Antibody Fv variants against a bacterial acylphosphatase

An arginine near the start of a helix, just past a glycine-rich loop, is the most distinctive residue of this site on bacterial acylphosphatase, a small enzyme that hydrolyses acyl phosphates. Every structure and every effect on binding below is a computed estimate, and none has been measured.

Target sequence: MTDVHHETIIFSGHVQGVGFRYSTLQIAKEFEVAGFVRNLPDGRVHVEVEGRADEIEAFVAMIHERMHGLVRKTERSSDRRPRQFTGFMIR

Starting Fv: VH: EVQLVESGAEVKKPGSSVKVSCKASGYTFSDYYMHWVRQAPGQGLEWMGGILVGLGRAYYAQKFQGRVTITADESTSTAYMELSSLRSEDTAVYYCARNNRNYDVGFDVWGQGTTVTVSS VL: QSALTQPASVSGSLGQSVTISCTGTSSDVGGHLLVSWYQQHPGKAPNLMIYEDKRASGVSNRFSGSKSGNTASLTISGLQAEDEADYYCSSIAGIGDFVFGGGTKLTVL

Folding the sequences together gives this model.
């Protein structure tokens, strides 16, 4: 009923060991989004994010801007589903 | 075995520069962020900057911006820190340290430290 | 975090427990203060003890890390003479940018 836009996002590149997760959290505070960011064992960063589609798009764009040159590849998939997150956190 | 071995102690005059080397072994040098941390006598640890070796991108603490240059040579697995316009306050032990790969915090391997003395 | 605050000194008796705090300048809930803890004996390089909530390889289970709000804590139980050292926390100050706390001298009585 109260469905939101949701994305699973995988960032590849020089994205671990540089403060990427903490910086993603700070960026998330600027937008109406909820979810989490975590490091994967294979060196990638995993984001789950939900909110309005335009807020999620702006959030991702700001990650690319502030992480300039660190992200080599961004993989995104989306759906609509009932809200599952409150706030944005590091895992 | 993972090791970071730094260059030997230096005695410098005010106004000169020092370049400290840090040779890495036992791991894939280009996969890690390398930090530089200094410690003046009787003082705490002070982060100076670091380099994301595989990208060749250096980051600097604002206090040192403009005086410090951090580089890496992948062919020799060696990182370098050069501090210019030396003052007596730059007298310290200079450490290189490797960041844990999968975590943002945790300098898991340290060099033995290089003592730099700045005196007239 | 732009700065990390630690007490200048703490002390404890052999066999007791002590806790060293590390407080950031950013106020955020949900475990956003990610710190690492280092032990440094005189004349030696620092040694990683704790990163986030995990013990570094070879570190005694007497050492544990915890966090609440904008404060991380290092707890040392069963104090031994060799625990007498300086202890530093470190955290992220921005992308590629890091900071250390001022350090805490632990005296074992």
């Amino acid at each position: 009923m109260t469905d939101v836009h949701h994305e699973t996002i995988i960032f590849s590149g020089h994205v671990q060991g540089v403060g990427f997760r903490y910086s993603t959290l700070q960026i998330a505070k600027e937008f109406e989004v909820a979810g989490f960011v975590r490091n994967l064992p294979d060196g990638r960063v995993h984001v789950e994010v939900e909110g309005r589609a335009d807020e999620i798009e702006a959030f991702v764009a700001m990650i690319h801007e502030r992480m300039h040159g660190l992200v080599r590849k961004t993989e995104r998939s989306s759906d609509r589903r009932p809200r599952q997150f409150t706030g944005f956190m590091i895992r | 075995e993972v090791q970071l071995v730094e260059s030997g102690a230096e005695v410098k005059k005010p106004g000169s520069s020092v370049k400290v080397s840090c040779k890495a072994s036992g791991y894939t040098f280009s996969d890690y962020y390398m930090h530089w941390v200094r410690q003046a006598p009787g003082q705490g640890l002070e982060w100076m900057g670091g380099i994301l070796v595989g990208l060749g991108r250096a980051y600097y603490a604002q206090k040192f911006q403009g005086r410090v240059t951090i580089t890496a040579d992948e062919s020799t697995s060696t990182a370098y820190m050069e501090l210019s316009s030396l003052r007596s306050e730059d007298t310290a032990v200079y450490y290189c340290a490797r960041n844990n790969r999968n975590y943002d915090v945790g300098f898991d391997v340290w060099g033995q430290g290089t003592t730099v003395t700045v005196s007239s | 975090q732009s700065a990390l605050t630690q007490p200048a000194s703490v002390s404890g008796s052999l066999g007791q427990s002590v806790t060293i705090s590390c407080t950031g300048t950013s106020s955020d809930v949900g475990g956003h203060l990610l710190v690492s803890w280092y032990q440094q004996h005189p004349g030696k390089a620092p040694n990683l003890m704790i990163y986030e909530d995990k013990r570094a390889s070879g570190v005694s289970n007497r050492f544990s890390g915890s966090k609440s709000g904008n404060t991380a804590s290092l707890t040392i139980s069963g104090l031994q003479a060799e625990d007498e050292a300086d202890y530093y926390c470190s955290s992220i100050a921005g992308i590629g940018d890091f900071v250390f706390g001022g350090g805490t001298k632990l005296t074992v009585l």

Numbering runs sequentially along each chain and follows no antibody scheme. Binder residues are marked heavy or light, and all others belong to the target. Each design is made from the current lead, initially the starting Fv, and compared with it.

1. The CDR-H2 replacement heavy L52I is predicted to leave binding about as it is. Leucine rests against Val18 in the target's loop, and isoleucine keeps that contact while also reaching His14. Either aliphatic shape seems to suit this spot, and the replacement is not kept here.

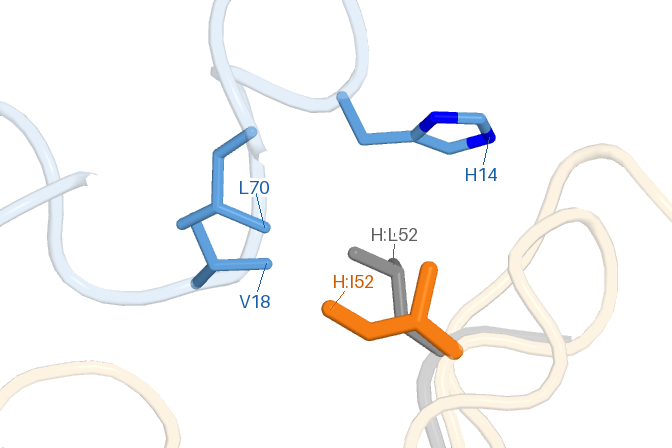
Heavy L52I, with the old side chain in gray, the new one in orange and target His14, Val18 and Leu70 in blue. These views use one predicted model apiece and draw its polar contacts as dashes; the text goes by what most predictions agree on, which may be fewer bonds.

2. The binder bearing heavy Y33N+G54A is expected to underperform the current lead. The ring of heavy Tyr33 in CDR-H1 lies against Val18, whereas the smaller, polar asparagine only grazes Gly17 and Val18. Alanine at heavy 54 loses the glycine's faint contact with His14, and light Ile95 comes away from Leu70. Reduced hydrophobic packing is a plausible cause, though neither replacement is tested alone.

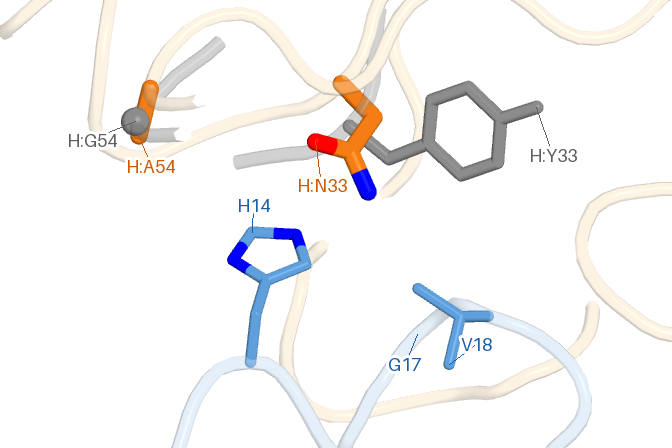
Heavy Y33N+G54A with target His14, Gly17 and Val18.

3. Carrying heavy D104T, the modelled complex appears far less stable than the current lead. Heavy Asp104 in CDR-H3 forms a salt bridge with Arg21 and hydrogen-bonds to the backbone of Gly17 and Gly19. The threonine variant cannot be placed reliably on the target, so its contacts are unknown. A neutral, branched side chain presumably cannot stand in for a carboxylate that serves both the arginine and the loop.

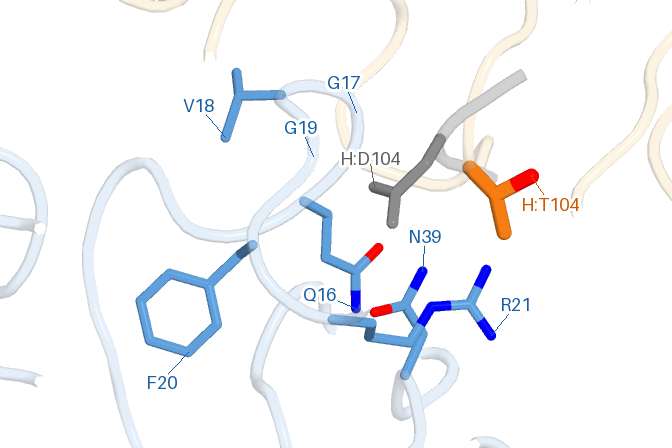
Heavy D104T with the target stretch from Gln16 to Arg21, and Asn39.

4. In CDR-H2 and CDR-L3, heavy R57T + light I95F is predicted to weaken binding greatly. Heavy Arg57 hydrogen-bonds to the His68 backbone and leans on Gly69, while threonine finds no lasting partner. Light Ile95 sits among Val18, Phe20, Met67 and Leu70. Phenylalanine keeps Met67 and Leu70 but trades the others for Ser23, and light Ile92 loses Gly19. The ring may fit this hydrophobic patch poorly, although either replacement could contribute.

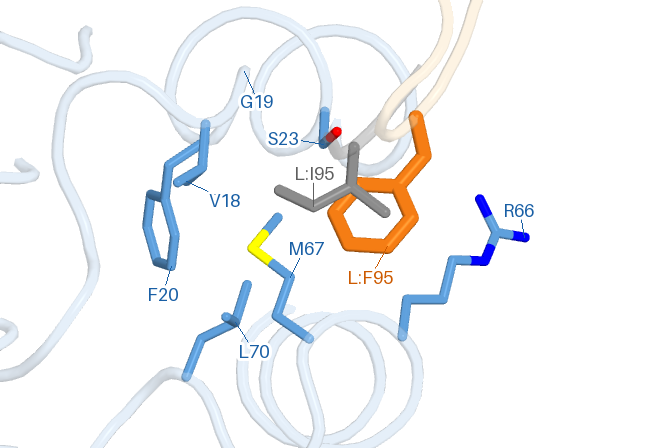
Light I95F among target Val18, Phe20, Ser23, Met67 and Leu70.

5. The binder bearing heavy D104Q is predicted to fall far short of the current lead. As with threonine, no dependable bound arrangement emerges. Glutamine can form hydrogen bonds, but it is longer than aspartate and offers Arg21 no negative charge. Together these variants suggest that polarity alone is not enough here.

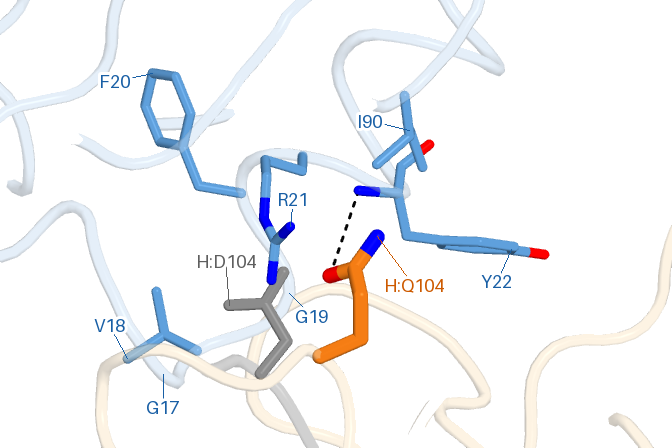
Heavy D104Q with target residues Gly17 to Tyr22, and Ile90.

6. With heavy N99S + light I95W, the computed complex looks much less stable than the current lead. Heavy Asn99 only brushes Gly17 beforehand, whereas light Ile95 fills the patch between Val18 and Leu70. The variant's placement is too uncertain to give new contacts. Crowding by tryptophan would agree with design 4, but the serine's share cannot be separated.

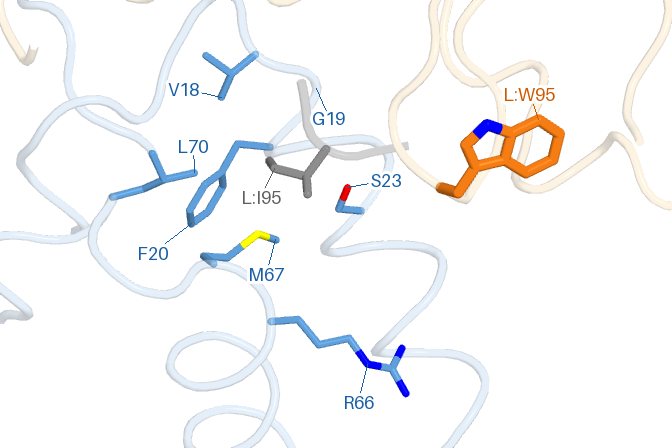
Light I95W laid onto the earlier design's pose, with target Val18, Phe20, Met67 and Leu70.

7. The CDR3 pair heavy Y103P + light F98Y is expected to weaken binding sharply. Heavy Tyr103 skims Gly17, Arg21 and Asn39, and proline skims only Arg21 and Asn39. Light 98 stays in marginal contact with the target loop as either aromatic residue. The clearer change is next door, where heavy Asn102 loses its backbone hydrogen bond to Asn39. Proline may distort CDR-H3, though the added hydroxyl at light 98 could also matter.

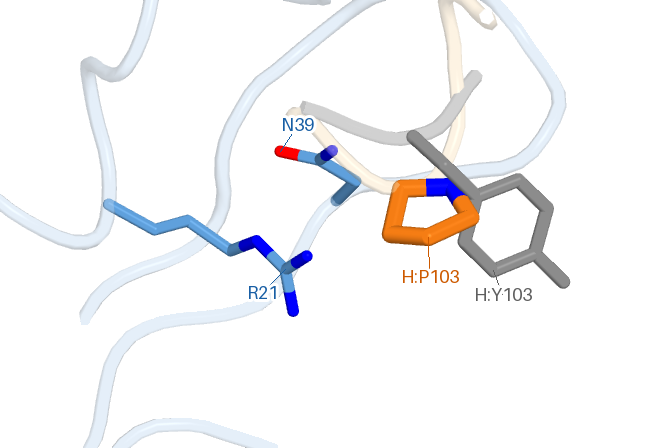
Heavy Y103P with target Arg21 and Asn39.

8. The binder bearing heavy N99F+N100F is predicted to perform like the current lead, and is not kept. Both asparagines lie at the fringe of Gly17. Heavy Phe99 now presses against that glycine, as does heavy Tyr33, while heavy Phe100 makes no consistent contact. In exchange, heavy Asn102 loses its bond to Asn39 and heavy Asp104 its hold on Gly19. The gains and losses may roughly cancel.

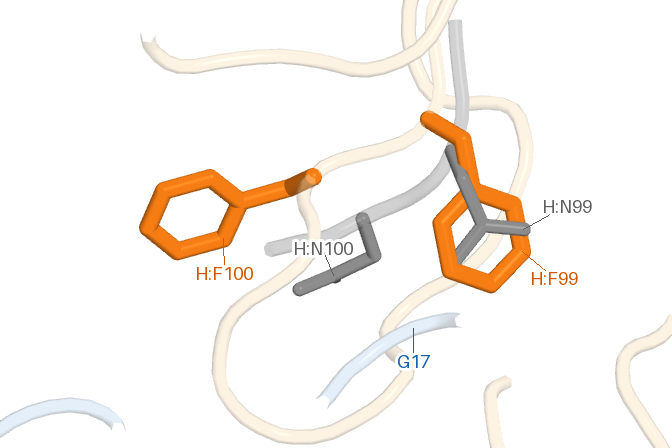
Heavy N99F+N100F with target Gly17.

9. Carrying heavy R57I+Y103V, the modelled complex appears more stable, and this design becomes the current lead. Heavy Ile57 gives up the arginine's bond to His68 and only grazes Leu70, but nearby heavy Leu55 now settles against Leu70. Where the tyrosine made only glancing contacts, heavy Val103 bonds backbone to backbone with Gly17, as does heavy Arg101. Heavy Asp104 loses its hydrogen bonds to Gly17 and Gly19 and gains packing against Arg21. A compact, beta-branched residue may help CDR-H3 pair with the target loop, but the gain belongs to both replacements together.

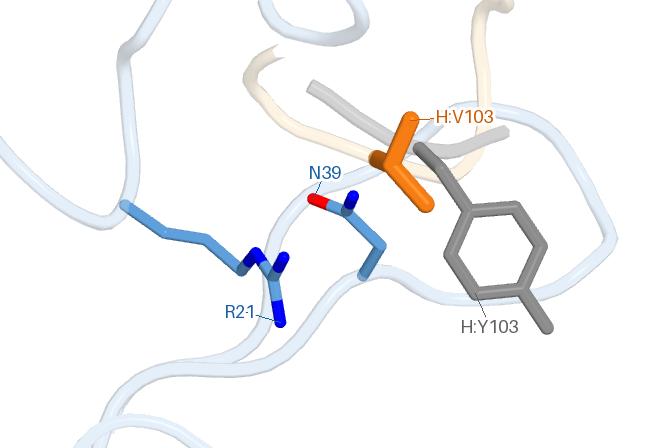
Heavy Y103V with target Arg21 and Asn39.

10. In CDR-H1 and CDR-H3, heavy Y33F+R101G is predicted to weaken binding. Phenylalanine covers Val18 as tyrosine does. Glycine, however, loses the backbone bond from heavy 101 to Gly17, and heavy Val103 loses its own. Heavy Asp104 also gives up its packing against Arg21 and a bond to the Tyr22 backbone. A more flexible CDR-H3 would explain this, without excluding a role for the missing hydroxyl.

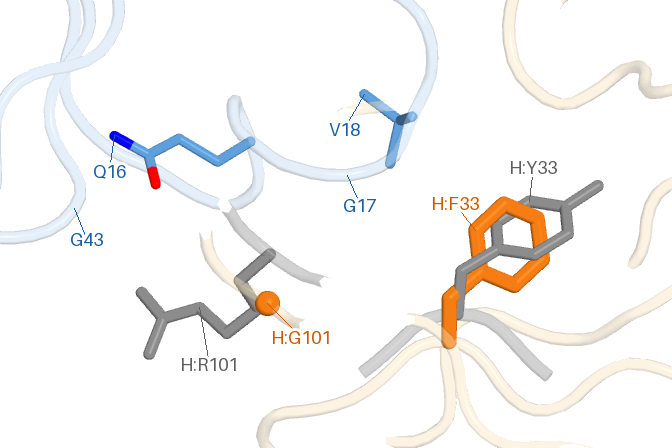
Heavy Y33F+R101G with target Gln16, Gly17, Val18 and Gly43.

11. The binder bearing heavy L52I + light H32D is expected to outperform the current lead, and takes its place. Light His32 in CDR-L1 rests on Leu25. Aspartate keeps that contact and adds a hydrogen bond to Gln26 and a salt bridge with Lys29. Heavy Ile52 again adds His14 to Val18, and light Ile95 gains Ser23. Since heavy L52I alone is neutral in design 1, the acid facing Lys29 is the likelier source, although the background has since changed.

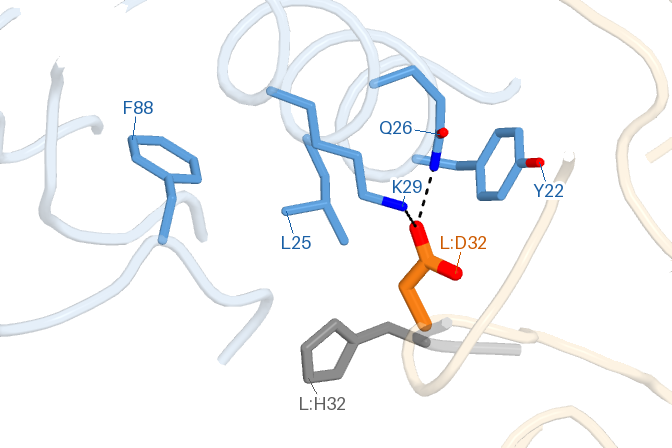
Light H32D with target Tyr22, Leu25, Gln26, Lys29 and Phe88.

12. Carrying light D97V, the computed complex appears more stable than the current lead, and the replacement is kept. Neither aspartate nor valine at this CDR-L3 position holds a contact with the target, so direct contacts do not explain the result. Elsewhere, heavy Ile52 reaches Leu70, and light Asp28 regains the salt bridge with Lys29 seen in the starting Fv. The effect may be indirect, through loop shape or charge.

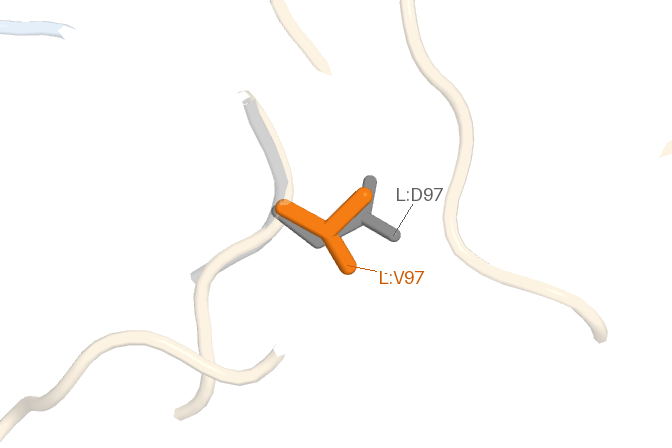
Light D97V, with no target residue close enough to be drawn.

13. The CDR-H3 replacement heavy N102R is predicted to weaken binding. Arginine keeps the asparagine's backbone bond to Asn39, adds hydrogen bonds to Gln16 and the Pro41 backbone, and lies against Pro41. Meanwhile heavy Val103 loses its backbone pairing with Gly17, and light Ile95 loses contact with Gly19. The new peripheral contacts seem to come at the cost of more valuable ones on the central loop.

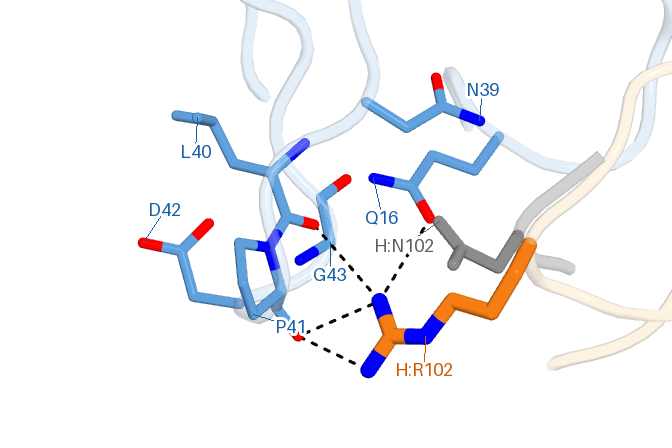
Heavy N102R with target Gln16 and the stretch from Asn39 to Gly43.

14. The binder bearing heavy I57R+V103P is expected to underperform the current lead. In place of the isoleucine's slight contact with Leu70, arginine recovers its bond to the His68 backbone, while heavy Ile52 leaves Leu70. Proline, which has no amide hydrogen, loses the valine's pairing with Gly17. The Asn39 bond shifts from heavy Asn102 to heavy Arg101, and heavy Asp104 exchanges packing against Arg21 for a bond to Gly17. This echoes design 7, though proline is never tested alone.

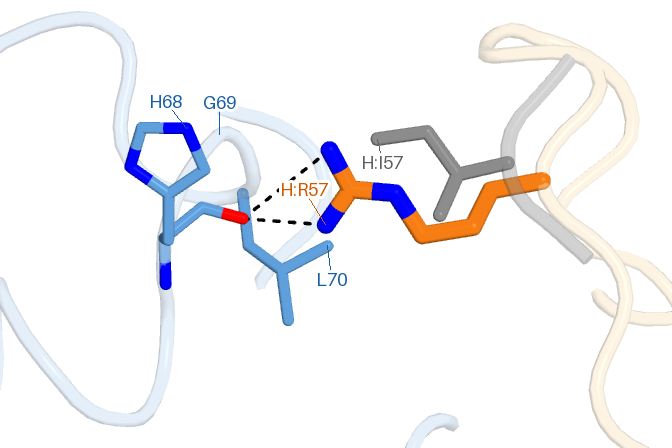
Heavy I57R with target His68, Gly69 and Leu70.

15. With heavy N102T + light G96M, the modelled complex appears far less stable than the current lead. Both positions keep their backbone bonds, to Asn39 and Val18 respectively, and methionine adds packing against Val18. Heavy Tyr33 gains a hydrogen bond to His14, and heavy Asp104 to Gly19. However, heavy Ile52 loses Val18, heavy Leu55 loses Leu70, and light Asp28 loses its salt bridge with Lys29. A long side chain in place of glycine may displace its neighbours around Val18, but threonine could share the blame.

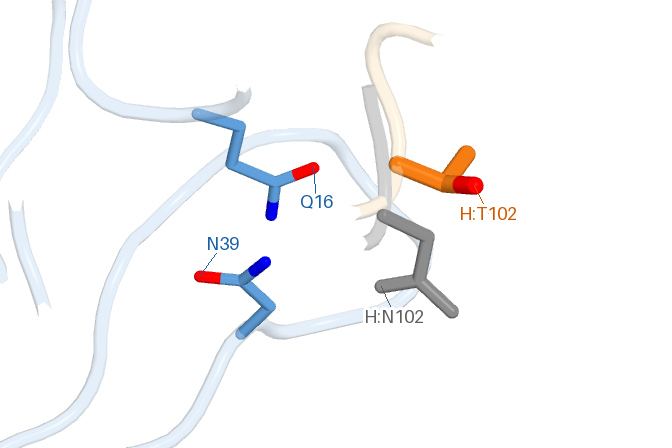
Heavy N102T with target Gln16 and Asn39.

Design 12 is the best overall, carrying heavy L52I+R57I+Y103V and light H32D+D97V. It is predicted to bind far better than the starting Fv, and its interface is modelled with confidence.

Final Fv: VH: EVQLVESGAEVKKPGSSVKVSCKASGYTFSDYYMHWVRQAPGQGLEWMGGIIVGLGIAYYAQKFQGRVTITADESTSTAYMELSSLRSEDTAVYYCARNNRNVDVGFDVWGQGTTVTVSS VL: QSALTQPASVSGSLGQSVTISCTGTSSDVGGDLLVSWYQQHPGKAPNLMIYEDKRASGVSNRFSGSKSGNTASLTISGLQAEDEADYYCSSIAGIGVFVFGGGTKLTVL

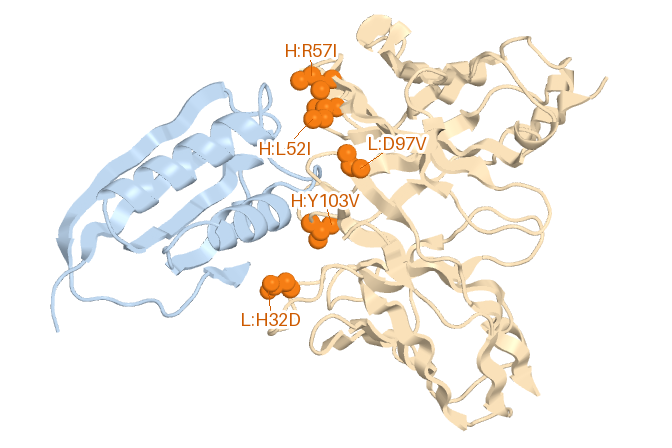
The whole final complex, with the target in pale blue, the binder in pale orange and side chains that differ from the start as orange spheres.

The predictions favor, most clearly, an aspartate at heavy 104 facing Arg21, which also pairs with light Glu52. Around it, they favor a CDR-H3 whose backbone meets Gly17 through heavy 101 and 103, and Asn39 through heavy 102. Valine at heavy 103, together with isoleucine at heavy 57, suits this arrangement.

The hydrophobic surface around Val18 and Leu70 is best served in these models by an aromatic ring at heavy 33 and aliphatic side chains at heavy 52, heavy 55 and light 95, with glycine at light 96. Acids at light 28 and 32 complement Lys29, and valine is preferred to aspartate at light 97.

The predictions argue against neutral substitutes at heavy 104 and arginine at heavy 102. On the weaker evidence of paired replacements, they also disfavor aromatics at light 95, bulk at light 96, a small polar residue at heavy 33, glycine at heavy 101 and proline at heavy 103.